A site that sets aromatic and aliphatic side chains beside polar loops asks a binder to bury nonpolar surface without stranding hydrogen-bonding groups away from water. Here that problem was posed to a nanobody by an HNH endonuclease from a Chloroflexota bacterium. All structures and binding changes came from computational modelling of the interface, and none was measured.

Target sequence: MSRISRKLRSRIAAQARYRCGYCQTQEIVSGIPLTVEHIKPIAHGGSDNEENIWLSCRLCNETKGTLEKFLDAKTGKVVPLFNPRTQLWGEHFTWDETAVIIAGKTAVGRATVAALSLNSELRVRSRAIWVEAGWHPPSGFDKKDEL

Starting nanobody: QVQLVESGGGLVQAGGSLRLSCAASGNISKYDLMGWYRQTPGSQRELVATILRRSFDNAGNTNYVDSVKGRFTISGDNAKNTVYLQMSSLKPEDTAVYYCNLKNLELVESGNYDYWGQGTQVTVSS

Residues were numbered sequentially along each chain, without an antibody numbering scheme. Each variant was built from and compared with the parent, the best design up to that point.

The first variant combined L52N, R54N and E109R. In the binder's CDR2, Leu52 had rested against target Leu67 and Phe70, and Arg54 had hydrogen-bonded to the backbone of target Thr63 and Lys64; Glu109 in CDR3 had grazed target Lys69. For this variant, predicted binding deteriorated sharply. No reliable complex was modelled, and the swaps were discarded.

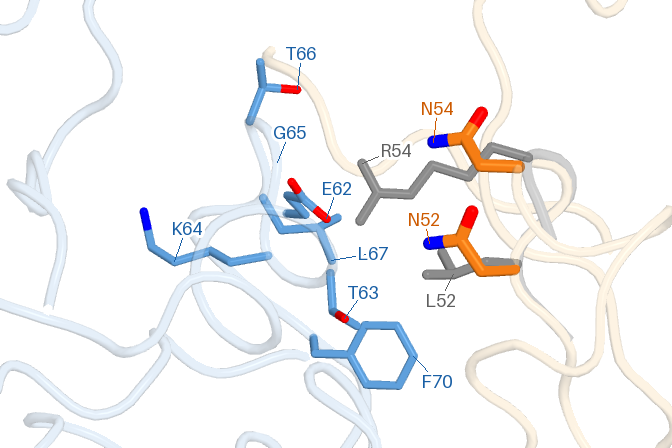
R54N and L52N on the parent's pose, with old side chains gray, new ones orange and target residues, including Thr63, Lys64, Leu67 and Phe70, blue. Each close-up shows one of several predicted models, with close polar atoms joined by dashes; the description keeps to bonds found in a majority of the models.

R54Y replaced the same arginine, while L105F enlarged a CDR3 leucine lying against target Phe70 and Val78. After these swaps, the binder was predicted to hold the target far more loosely than the parent did. Its placement was uncertain, though either ring might have crowded the interface.

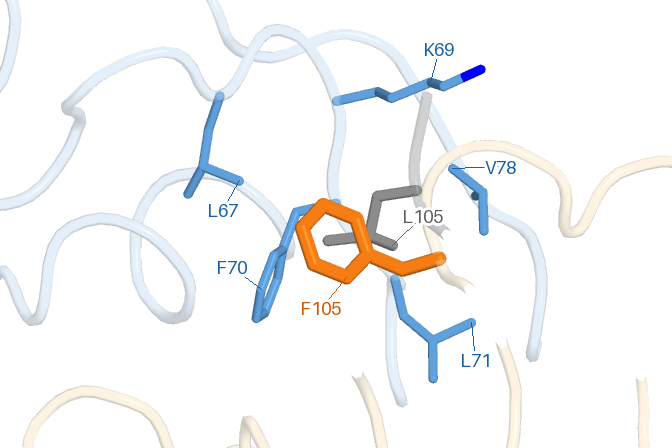
L105F near target Phe70, Leu71 and Val78.

L52I altered the leucine touching target Leu67 and Phe70, and E109H the glutamate skimming target Lys69. With both, the binder was expected to bind much less avidly. No dependable pose emerged, so retaining hydrophobicity at position 52 was apparently insufficient in this pairing.

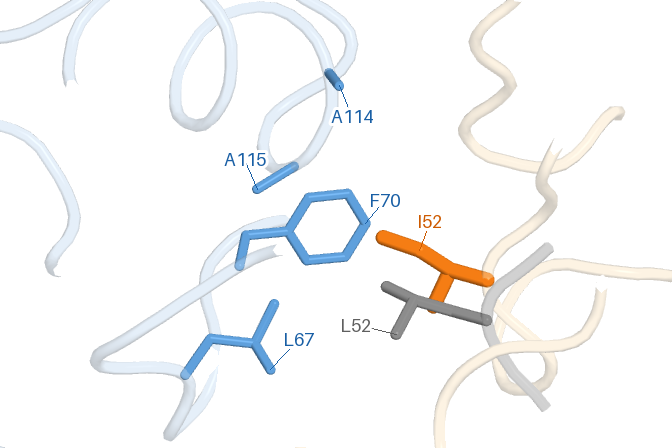
L52I near target Leu67, Phe70, Ala114 and Ala115.

L52N returned alongside E106S, which shortened a CDR3 glutamate resting on target His44. Computed binding deteriorated greatly. The complex could not be placed with confidence; a polar amide may have been a poor partner for target Leu67 and Phe70.

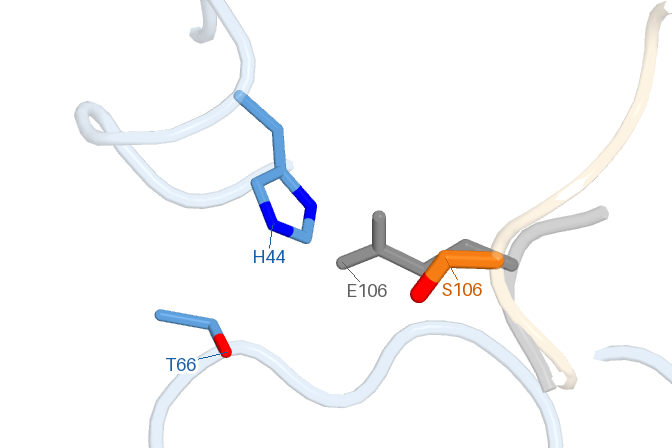
E106S on the parent's pose, near target His44 and Thr66.

L52W, R54K and E109K revisited the contacts with target Leu67 and Phe70, the Thr63–Lys64 backbone and Lys69, respectively. The predicted hold was far looser than the parent's. No credible arrangement was found, with tryptophan's bulk and repulsion between lysines both possible causes.

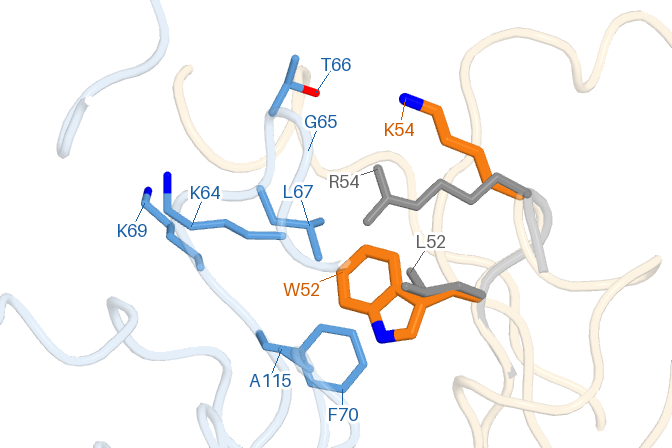
L52W and R54K on the parent's pose, near target Lys64, Leu67 and Phe70.

L52E changed the residue against target Leu67 and Phe70, while E106Q and E109T neutralized those beside target His44 and Lys69. This binder was predicted to bind far less avidly. It lacked a trustworthy pose, perhaps because burying a carboxylate against nonpolar groups is costly.

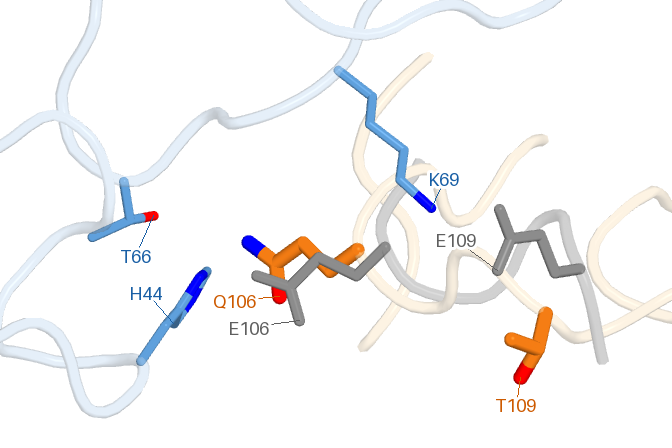
E106Q and E109T on the parent's pose, near target His44, Thr66 and Lys69.

R54G removed the side chain bonded to target Thr63 and Lys64, and S110D changed a CDR3 serine with no stable contact. Modelled binding weakened, leaving the starting design as parent. Neither new residue engaged the target; lost hydrogen bonds, a more flexible loop or added negative charge could have contributed.

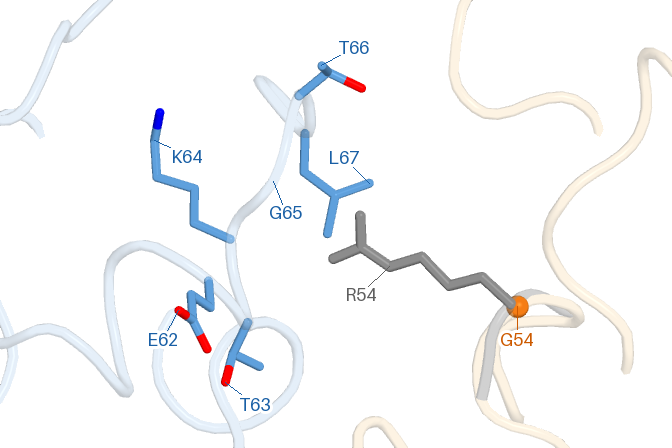
R54G beside target residues Glu62 to Leu67.

Y31N replaced a CDR1 tyrosine lacking persistent contacts, and K103I a CDR3 lysine that only brushed target Leu71 and Val78. The binder was predicted to hold on more tightly and became the parent. Asn31 hydrogen-bonded to target Thr66 and lay against Leu67, while binder Ile103 packed against target Leu71 and Val78. An amide matched to a hydroxyl and a hydrocarbon matched to nonpolar surface plausibly outweighed two lost contacts, those of binder Leu47 and Leu52 with target Leu71 and Phe70, respectively.

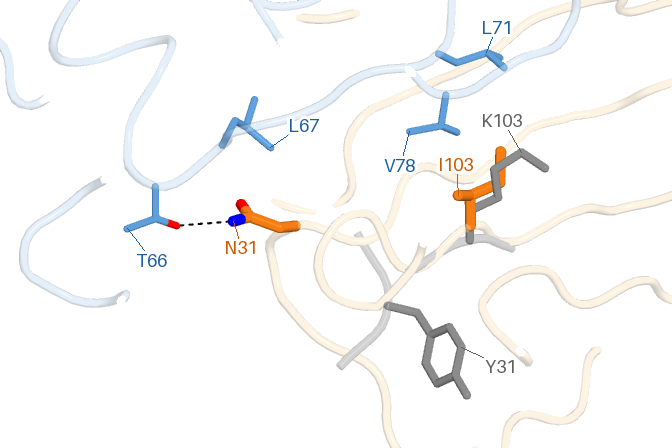
K103I and Y31N near target Thr66, Leu67, Leu71 and Val78.

S29Y changed an unengaged CDR1 serine, and E106D shortened a glutamate that now hydrogen-bonded to target His44. This binder was predicted to bind more avidly, and both swaps were kept. Tyr29 found no steady partner and Asp106 merely grazed target His44, Thr66 and Lys69, so the contacts did not explain the gain.

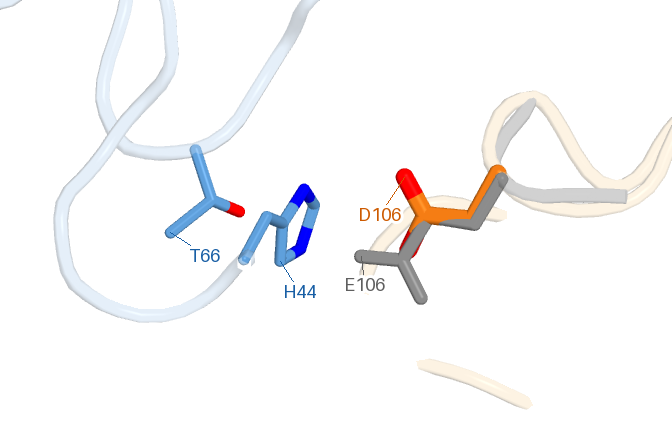
E106D near target His44 and Thr66.

N31T and R54M replaced two residues touching target Leu67, the first also bonded to target Thr66 and the second to the Thr63–Lys64 backbone. Predicted binding deteriorated. Neither replacement kept a contact, and binder Ile103 left target Val78, losses that a new contact between binder Asn61 and target Phe70 apparently did not offset.

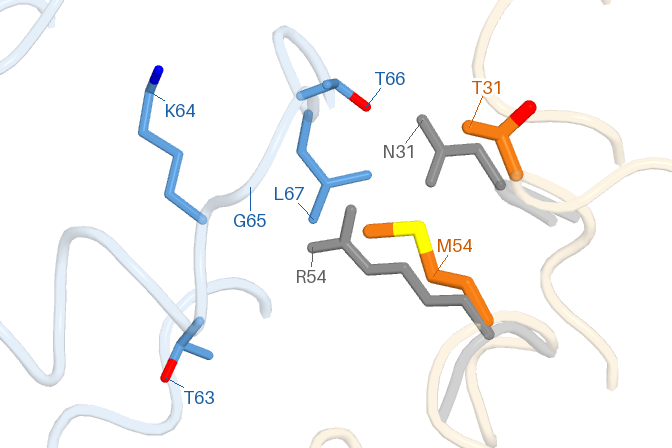
R54M and N31T beside target residues Thr63 to Leu67.

R54A truncated the arginine contacting target Thr63, Lys64 and Leu67, while D32N in CDR1 and L107K in CDR3 changed residues without stable partners. The modelled hold was tighter, and this variant became the parent. None of the new residues steadily touched the target, leaving the gain unexplained, but Arg54 was evidently dispensable in this setting.

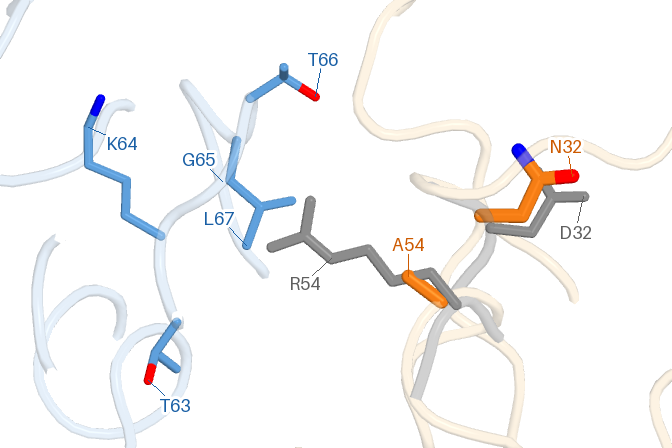
R54A and D32N with target residues Thr63 to Leu67.

N31G removed the side chain engaging target Thr66 and Leu67, and D106Y enlarged one skimming target His44 and Thr66. The binder was expected to bind much less avidly. No reliable pose remained, possibly reflecting the missing amide, the added ring or both.

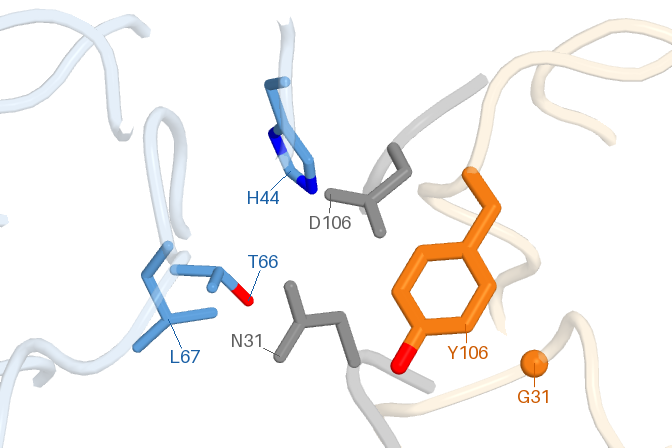
D106Y and N31G on the parent's pose, near target His44, Thr66 and Leu67.

N31S shortened the same asparagine, and N112G changed a CDR3 residue without lasting contacts. For this variant, computed binding declined. Neither new residue held a contact, suggesting that serine was too short to reach target Thr66 and Leu67.

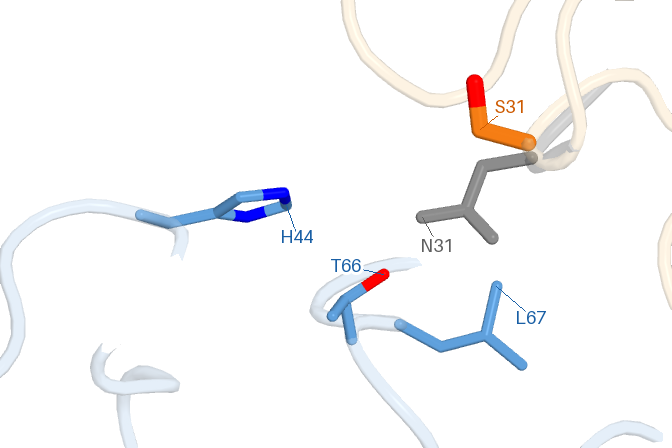
N31S near target His44, Thr66 and Leu67.

L33H replaced a CDR1 leucine seated on target Phe70 and Leu71, and V108S a CDR3 valine against target Val78. The binder was expected to hold on far more loosely than the parent. It could not be confidently positioned, consistent with polar groups fitting poorly on this hydrophobic patch.

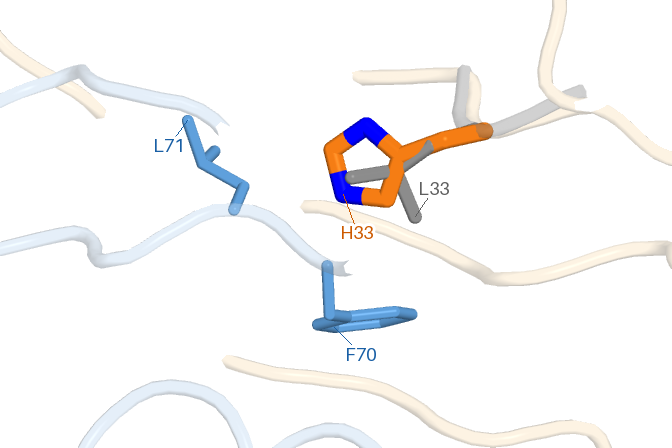
L33H on the parent's pose, near target Phe70 and Leu71.

L105I moved the branch point of the side chain covering target Phe70 and Val78, while D106S changed the aspartate grazing target His44 and Thr66. Predicted binding deteriorated markedly. Ile105 kept both partners and Ser106 had none, while binder Asn31 lost target Thr66 and Leu67, and binder Ile103 shifted from target Val78 to Leu71. The damage may therefore have spread beyond the swapped positions.

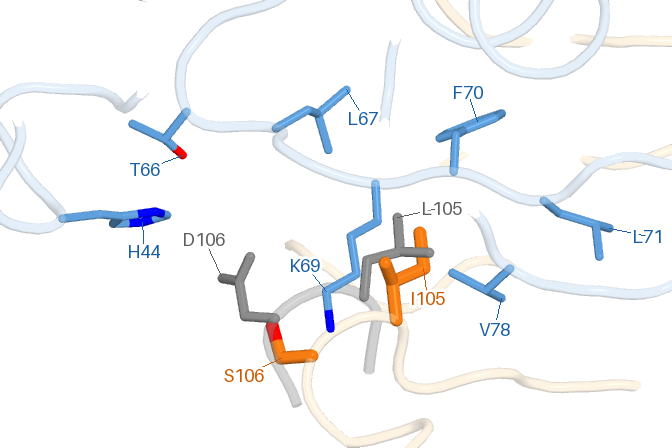
L105I and D106S near target His44, Thr66, Phe70 and Val78.

L105I was also paired with I103T, at another position touching target Val78. The predicted hold was much looser. Ile105 added target Leu67 to its partners, and binder Leu47 and Asn61 gained contacts with target Leu71 and Ser117, respectively, but Thr103 made none. Reduced cover over Val78 or isoleucine's shape at 105 may have outweighed these additions.

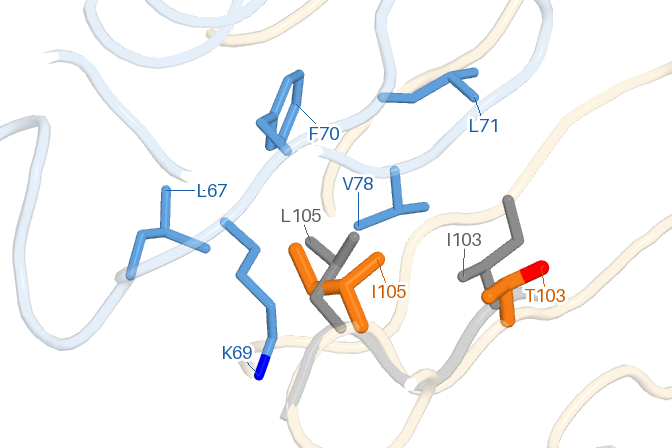
L105I and I103T near target Leu67, Phe70, Leu71 and Val78.

N31M, T50W and N112V replaced the asparagine engaging target Thr66 and Leu67, a CDR2 threonine brushing target Leu71, and an unengaged asparagine. This binder was predicted to bind far less avidly. Met31 retained Leu67 without the hydrogen bond, Trp50 reached target Phe70, Leu71 and Ala114, and Val112 stayed unengaged. Binder Leu52 regained target Phe70, but binder Asn63 lost target Ala114. The extra packing seemingly failed to compensate for the interactions lost.

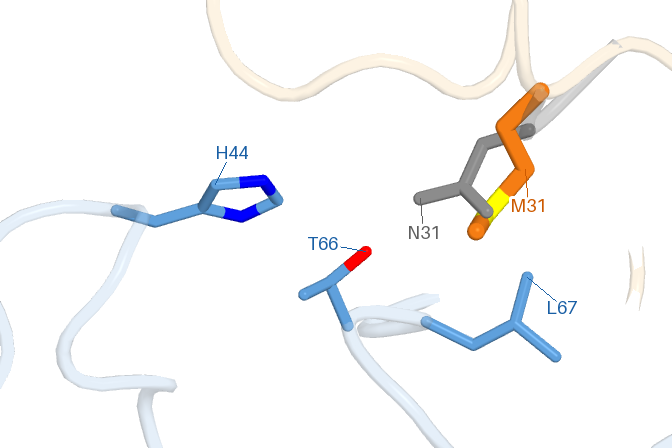
N31M near target His44, Thr66 and Leu67.

The best design overall carried S29Y, Y31N, D32N, R54A, K103I, E106D and L107K, and was predicted to bind far better than the starting nanobody, through a confidently modelled interface.

Final nanobody: QVQLVESGGGLVQAGGSLRLSCAASGNIYKNNLMGWYRQTPGSQRELVATILRASFDNAGNTNYVDSVKGRFTISGDNAKNTVYLQMSSLKPEDTAVYYCNLINLDKVESGNYDYWGQGTQVTVSS

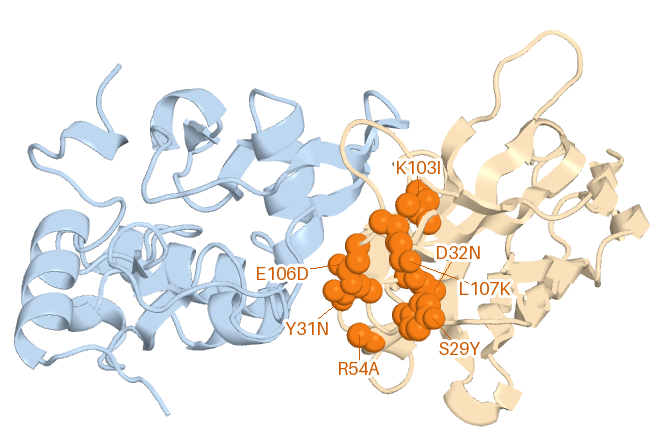
The final complex, with the target pale blue, the binder pale orange and side chains differing from the start as orange spheres.

The predictions favored aliphatic side chains over target Leu67, Phe70, Leu71 and Val78, supplied by binder Leu33, Leu52, Ile103, Leu105 and Val108. At the patch's polar edge they favored asparagine at binder position 31, the only residue tried there that hydrogen-bonded to target Thr66. The unaltered framework completed the interface: Leu47, Asn61 and Asn63 touched target Ala73, Phe70 and Ala114, respectively, while binder Gly60 and Asn61 hydrogen-bonded to target Ser117 and Ala115. Alanine at binder position 54 and aspartate at 106 were accommodated with little or no contact. The predictions disfavored polar or charged replacements in the aliphatic cluster, large rings at binder positions 50, 52 or 105, and even isoleucine for leucine at 52 or 105. Because every variant combined swaps, these preferences remained inferences about the individual positions.